A phenylalanine on a helix of small ribosomal subunit protein uS11 offers its aromatic ring to a nanobody, at a site otherwise rich in polar and charged side chains. Each effect on binding described here, like each structure, comes from a computer prediction and not from an experiment.

The target sequence is: MVKKVKKEKKYVAVGNAYVTTSFNNTKITITDTNGNVIAWCSSGINKFKGAKKSTPFAAQTNAEIACKKARDFGLKNIIYLYIKGPGAGKESAARVISQYFKVQYIKEITPVPHNGCRPRKKRRV

The starting nanobody is: EVQLVESGGGLVQAGESLRLSCAASGSTSDIYQMGWYRQPPGKQREGVAAIFSSGRTVYAESVKGRFAISKANAKNTVYLQMNSLRPEDTAVYYCKVITRRGDYWGQGTQVTVSS

The two are predicted to dock like this:
Amino acid sequence: MVKKVKKEKKYVAVGNAYVTTSFNNTKITITDTNGNVIAWCSSGINKFKGAKKSTPFAAQTNAEIACKKARDFGLKNIIYLYIKGPGAGKESAARVISQYFKVQYIKEITPVPHNGCRPRKKRRV
Amino acid sequence: EVQLVESGGGLVQAGESLRLSCAASGSTSDIYQMGWYRQPPGKQREGVAAIFSSGRTVYAESVKGRFAISKANAKNTVYLQMNSLRPEDTAVYYCKVITRRGDYWGQGTQVTVSS
Repeated sequence: MVKKVKKEKKYVAVGNAYVTTSFNNTKITITDTNGNVIAWCSSGINKFKGAKKSTPFAAQTNAEIACKKARDFGLKNIIYLYIKGPGAGKESAARVISQYFKVQYIKEITPVPHNGCRPRKKRRV
Repeated sequence: EVQLVESGGGLVQAGESLRLSCAASGSTSDIYQMGWYRQPPGKQREGVAAIFSSGRTVYAESVKGRFAISKANAKNTVYLQMNSLRPEDTAVYYCKVITRRGDYWGQGTQVTVSS
């Protein structure tokens, strides 16, 4: 049916955010309330192989970029901000997200099987 | 399309200062971030400083207090003031601009700090 498109930009006023850290990466994902991703950023996007793990610099920059992209979609409120994983910088990323949006709840997710692990597509773009 | 032109690199002695400039031209209306990365000899490229459309800045720990990033919005130019330079700051410094349409890199400018 429809796919690529020149379709009018959709606005999403309310959504959820996810900060996922590991020893080698910090990923920020922002979705609408149905789980559709509207913006994301991770260390791999820097085109640097082996960027030094989840440093505070990487966490802060990824969060800023993802938040700005989400603001362009009209986002104003985050109902849930989920934080998962070890790694440094997750608090810094959460603080950035809270500077851009009204965040209602912050929840740290323990490493329990969380289905919803979305495949990081090979780009659709 | 965004084109980036870096300048300001060179050879200096430890303790001295340099100021890098990066001018962006082309389709610059949707810039999310302007920043500087560096690649020391034999090492991976690493982030140095970034300034966002909000005006907020972020620095790598190794340069905090010594480097300052700023921008001139009317010129779409980002600057990196590098003070108290050390030999370990020796690297090729790259300007990076992130827009809604994509990421763009400059060609790099060499900074060499001798003791």

Residues are numbered sequentially along each chain, not by an antibody scheme. At the start, the nanobody's Y37 and V58 meet that phenylalanine, the target's F57. Its F52 and R56 lie against the target's E64, while Y32 reaches the target's K68, K69 and D72.

What does R56->H do in the nanobody's CDR2? Predicted binding is weaker than for the starting design, which remains the running best. Arginine forms a salt bridge with the target's E64 and a hydrogen bond to Q99. Histidine, shorter and mostly neutral, probably cannot replace them, and the design has no reliable pose.

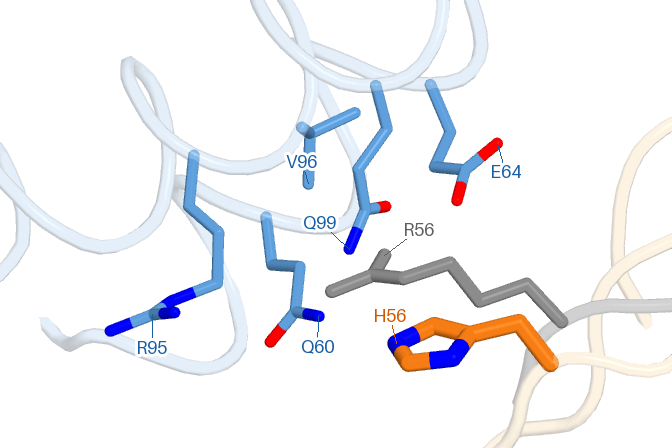
R56->H near the target's E64 and Q99, with the old side chain gray, the new one orange and target residues blue. Dashes in these pictures mark polar contacts in a single prediction; the discussion ignores those that don't recur across predictions.

How does F52->Y, also in CDR2, fare? It weakens predicted binding and is dropped. Phenylalanine rests against the target's T61 and E64. The added hydroxyl may be awkward to accommodate there, though the modelled complex is too uncertain to show it.

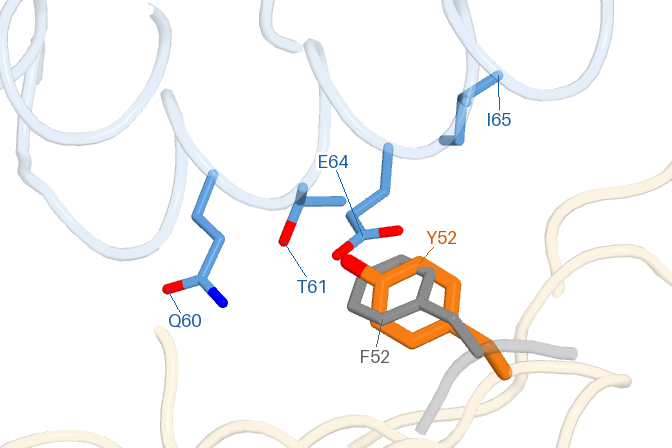
F52->Y beside the target's Q60, T61, E64 and I65.

Does a charge reversal at the base of CDR3, K96->E, make a difference? Predicted binding is stronger, and this design becomes the running best. Neither side chain touches the target consistently, and the nanobody's R56 loses its hydrogen bond to Q99, so contacts do not explain the gain. A negative charge may simply suit this lysine-rich target better.

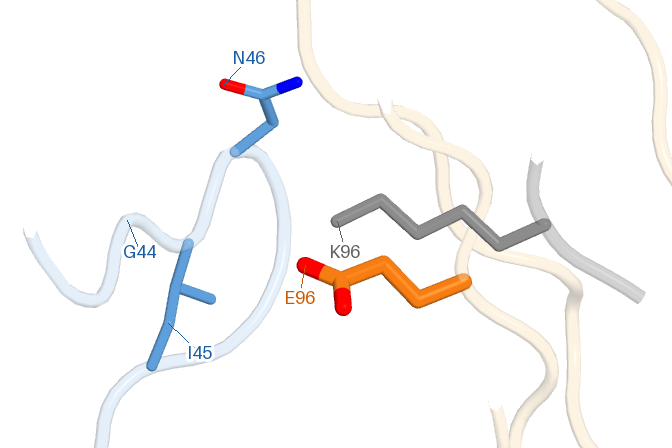
K96->E with the target's G44, I45 and N46.

With E96 in place, what comes of A50->V in CDR2? Predicted binding is far weaker, so alanine stays. It only grazes the target's F57 and T61, which might suggest spare room, yet valine yields no dependable pose. Branching so close to the backbone could be the wrong shape for this space.

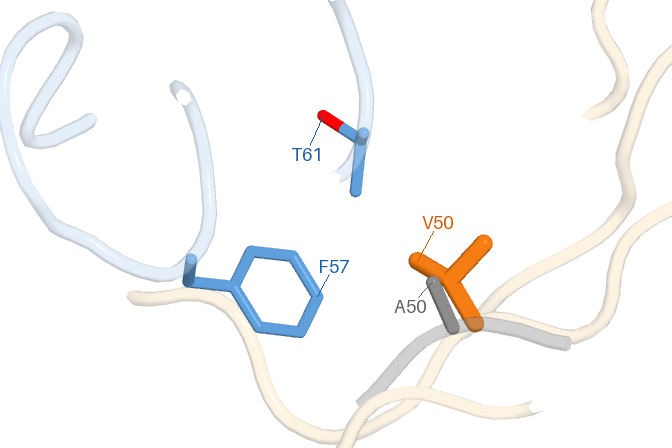
A50->V next to the target's F57 and T61.

Can leucine stand in for the CDR2 phenylalanine, as F52->L? This substitution makes predicted binding much weaker and is discarded. Leucine is still hydrophobic, but presumably cannot reproduce the flat surface that the ring lays against the target's T61 and E64. Its placement is unresolved.

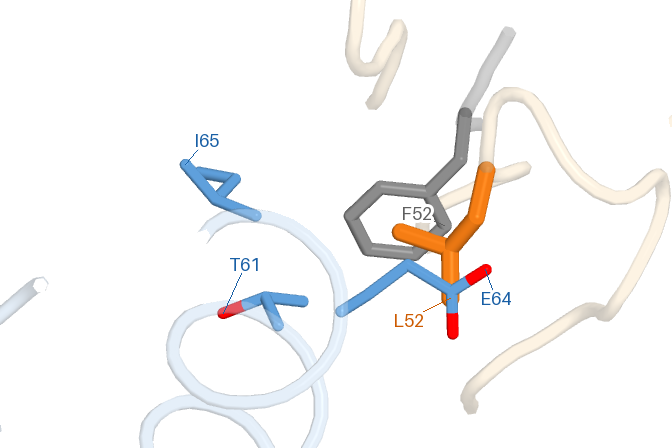
F52->L near the target's T61, E64 and I65.

What happens with R56->V in CDR2? Predicted binding is again far weaker. In the running best, arginine lies along the target's E64 and Y100, with a salt bridge to the former and a hydrogen bond to the latter. Valine gives no trustworthy pose and, like histidine, probably lacks the necessary reach and charge.

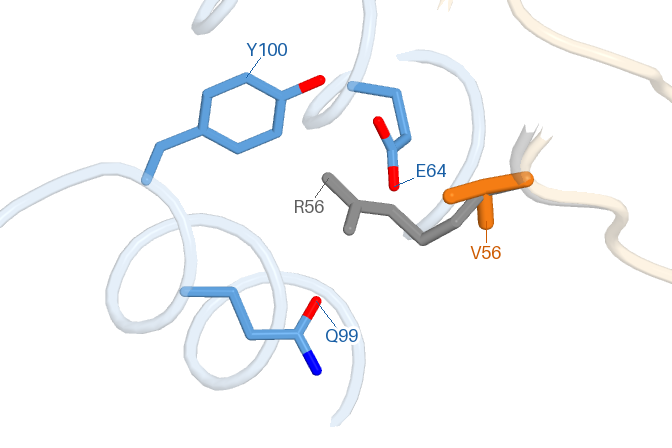
R56->V laid onto the earlier design's pose, with the target's E64, Q99 and Y100.

What follows from V58->A, at the end of CDR2? The result is stronger predicted binding and a new running best. Valine touches the target's F57, Q60 and T61, and alanine gives up T61. In exchange, the nanobody's F52 reaches Q60, its S54 hydrogen-bonds to E64, and its R56 switches its hydrogen bond from Y100 back to Q99. The smaller side chain seems to let the loop settle more favorably.

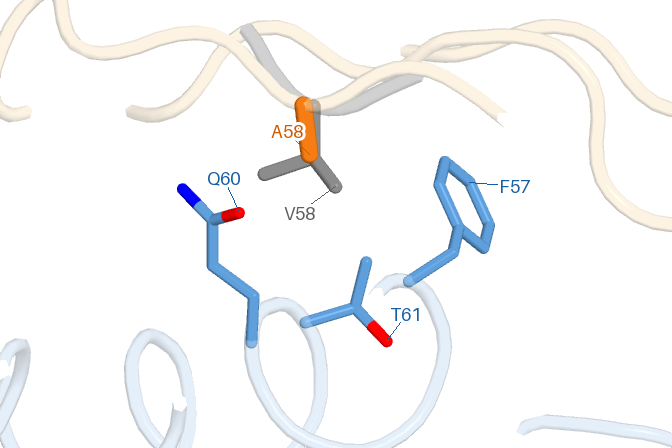
V58->A against the target's F57, Q60 and T61.

Building on E96 and A58, how does Y32->H in CDR1 compare? Predicted binding becomes far weaker, and tyrosine is retained. Its broad ring lies against the target's K68 and K69, whose long hydrocarbon stems suit an aromatic partner. Histidine may be too small and polar for that role, and the model finds no convincing arrangement.

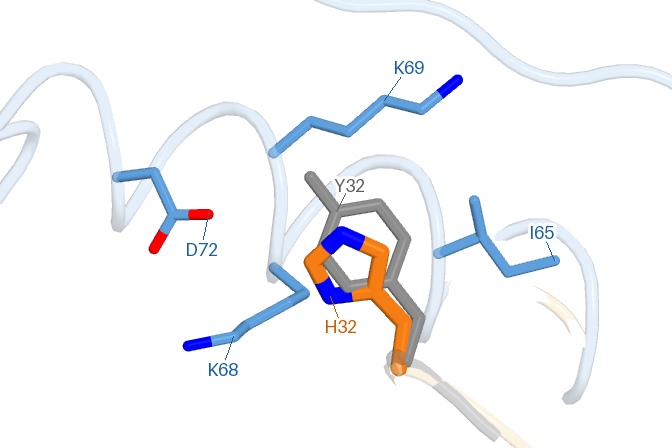
Y32->H laid onto the earlier design's pose, with the target's I65, K68, K69 and D72.

What about I98->H in CDR3? This design is set aside, with much weaker predicted binding. Isoleucine makes a hydrophobic contact with the target's I65. A polar ring is probably a poor partner for that side chain, although there is no firm pose to inspect.

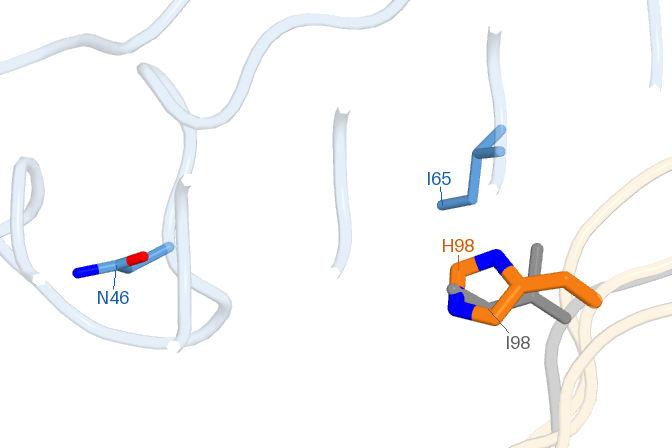
I98->H with the target's N46 and I65.

How does an acidic side chain in CDR1, Y32->E, perform? Predicted binding is far weaker than for the running best. Glutamate might seem a natural match for the target's K68 and K69, but no well-defined complex emerges. Together with histidine, this suggests that tyrosine's broad surface matters more than opposite charge. The target's nearby D72 could also repel glutamate.

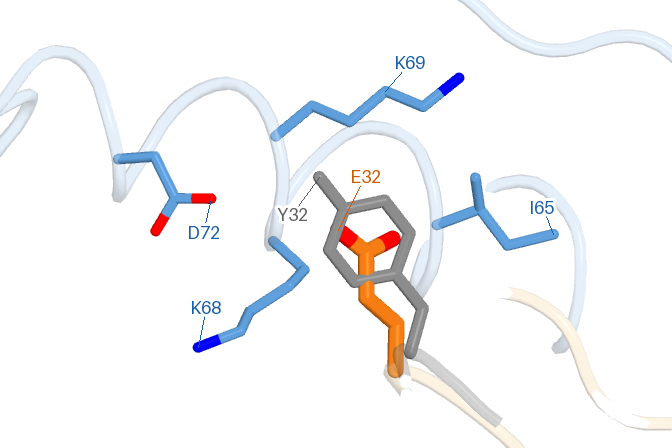
Y32->E facing the target's I65, K68, K69 and D72.

What is the effect of A50->N in CDR2? It strengthens predicted binding, and N50 joins E96 and A58 in the running best. Alanine by now rests on the target's F57. Asparagine preserves that contact and adds a hydrogen bond to T61. Unlike valine, it branches farther from the backbone and carries a polar amide, which plausibly lets it fit and pair with the threonine.

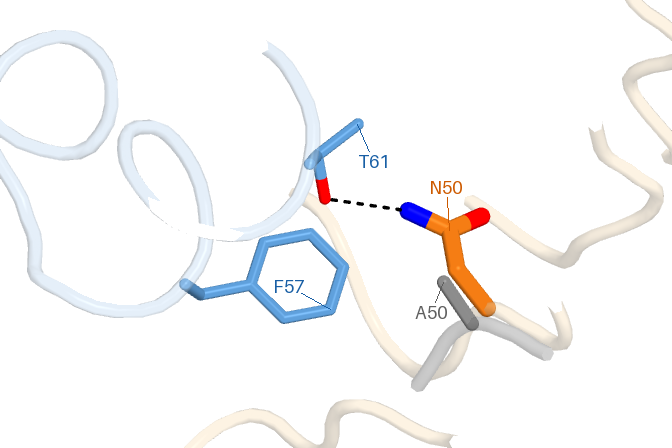
A50->N beside the target's F57 and T61.

Where does N50->Y, at the same position, lead? It leads to far weaker predicted binding, so asparagine stays. Tyrosine could in principle stack on the target's F57, but the design cannot be placed with confidence. The ring is probably too bulky for the space where asparagine bonds to T61.

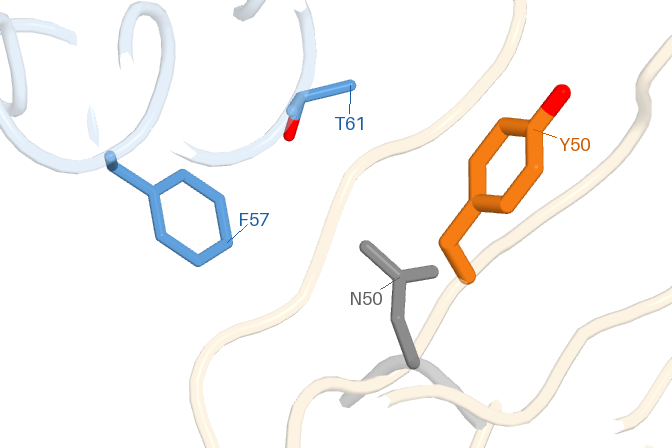
N50->Y near the target's F57 and T61.

How does a larger ring in CDR2, F52->W, compare? Predicted binding is much weaker, and the running best stands. Phenylalanine now fits against the target's Q60, T61 and E64, whereas tryptophan has no settled pose. With leucine and tyrosine also disfavored, the position appears to select for a particular shape.

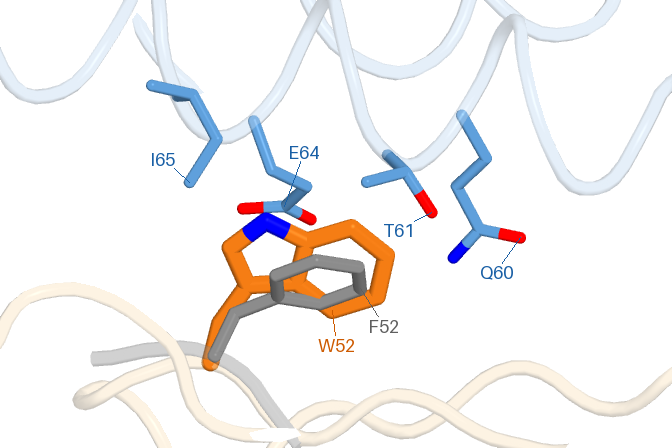
F52->W laid onto the earlier design's pose, with the target's Q60, T61, E64 and I65.

What does S54->I change in the CDR2 turn? The substitution leaves predicted binding far weaker and is not kept. Serine hydrogen-bonds to the target's E64, while isoleucine leans on Y100 instead. The new hydrophobic contact apparently does not repay the loss of a polar partner for the glutamate.

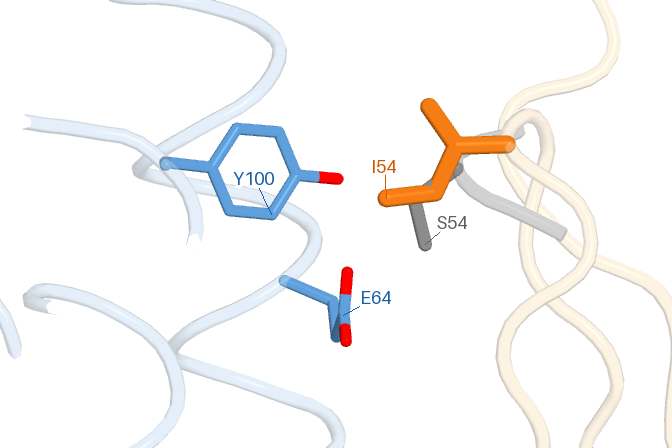
S54->I with the target's E64 and Y100.

Can histidine take the CDR2 asparagine's place, as N50->H? Predicted binding is far weaker, so this design is also dropped. Histidine can form hydrogen bonds, but its rigid ring may not fit by the target's F57 and T61 as the compact amide does. The pose is too doubtful to confirm this.

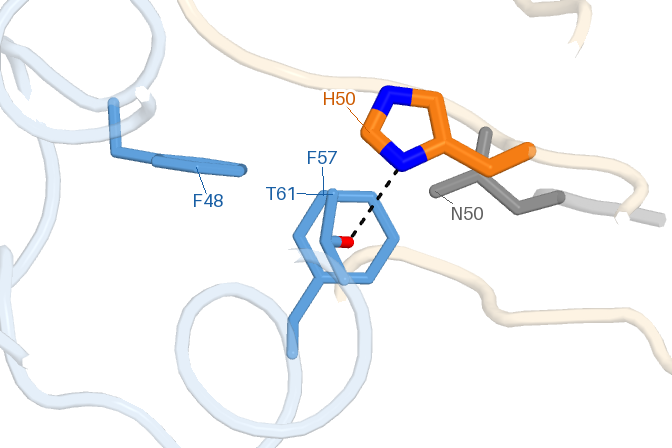
N50->H near the target's F48, F57 and T61.

What does proline do in the CDR2 turn, as S54->P? It gives much weaker predicted binding, and serine remains. Proline loses the hydrogen bond to the target's E64 and only brushes E64 and Y100, while the nanobody's F52 loses touch with Q60. As with isoleucine, the missing hydroxyl is a likely cause, and proline may also distort the loop.

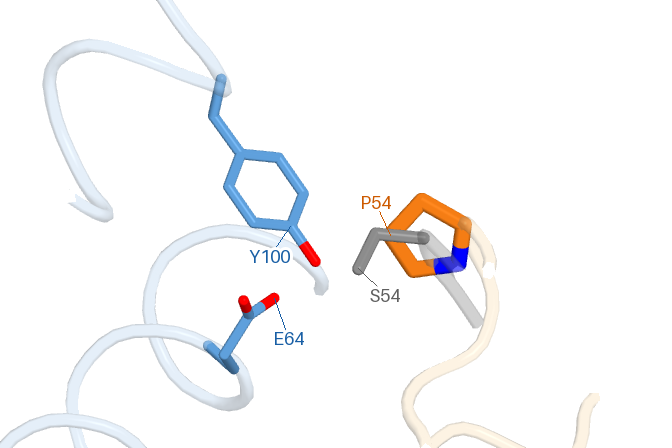
S54->P beside the target's E64 and Y100.

How does F52->Y fare now that N50, A58 and E96 are present? Predicted binding is far weaker than for the running best. Tyrosine keeps the ring's contacts with the target's Q60, T61 and E64 and even hydrogen-bonds to T61. However, the nanobody's T57 loses its backbone hydrogen bond to Q60, and A58 also parts from Q60. The added bond seems to cost the rest of the loop its fit.

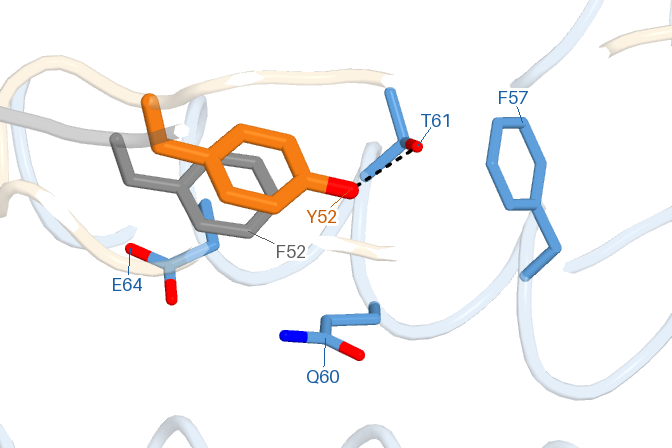
F52->Y with the target's F57, Q60, T61 and E64.

The best design overall carries K96->E, V58->A and A50->N. Its predicted binding is far stronger than that of the starting nanobody, though its modelled interface is only moderately certain.

Its sequence is: EVQLVESGGGLVQAGESLRLSCAASGSTSDIYQMGWYRQPPGKQREGVANIFSSGRTAYAESVKGRFAISKANAKNTVYLQMNSLRPEDTAVYYCEVITRRGDYWGQGTQVTVSS

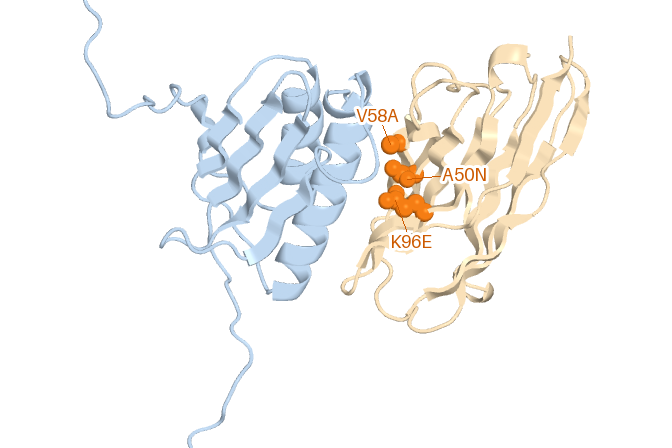
The final complex, with the target pale blue, the nanobody pale orange and side chains that differ from the start as orange spheres.

Against this target, the predictions favor a CDR2 fitted closely to the helix bearing F57, Q60, T61 and E64. On the nanobody, that means a compact amide at 50 to bond with T61, phenylalanine at 52, a small side chain at 58, and serine at 54 and arginine at 56 to engage E64. Outside that loop, they favor tyrosine at 32 against the target's K68 and K69, hydrophobic isoleucine at 98 against I65, and glutamate over lysine at 96, despite its lack of steady contact.

The predictions disfavor valine or rings at the nanobody's position 50, every replacement tried for F52, loss of E64's partners at 54 and 56, histidine or glutamate at 32, and histidine at 98. They favor a new contact where it leaves the surrounding fit intact.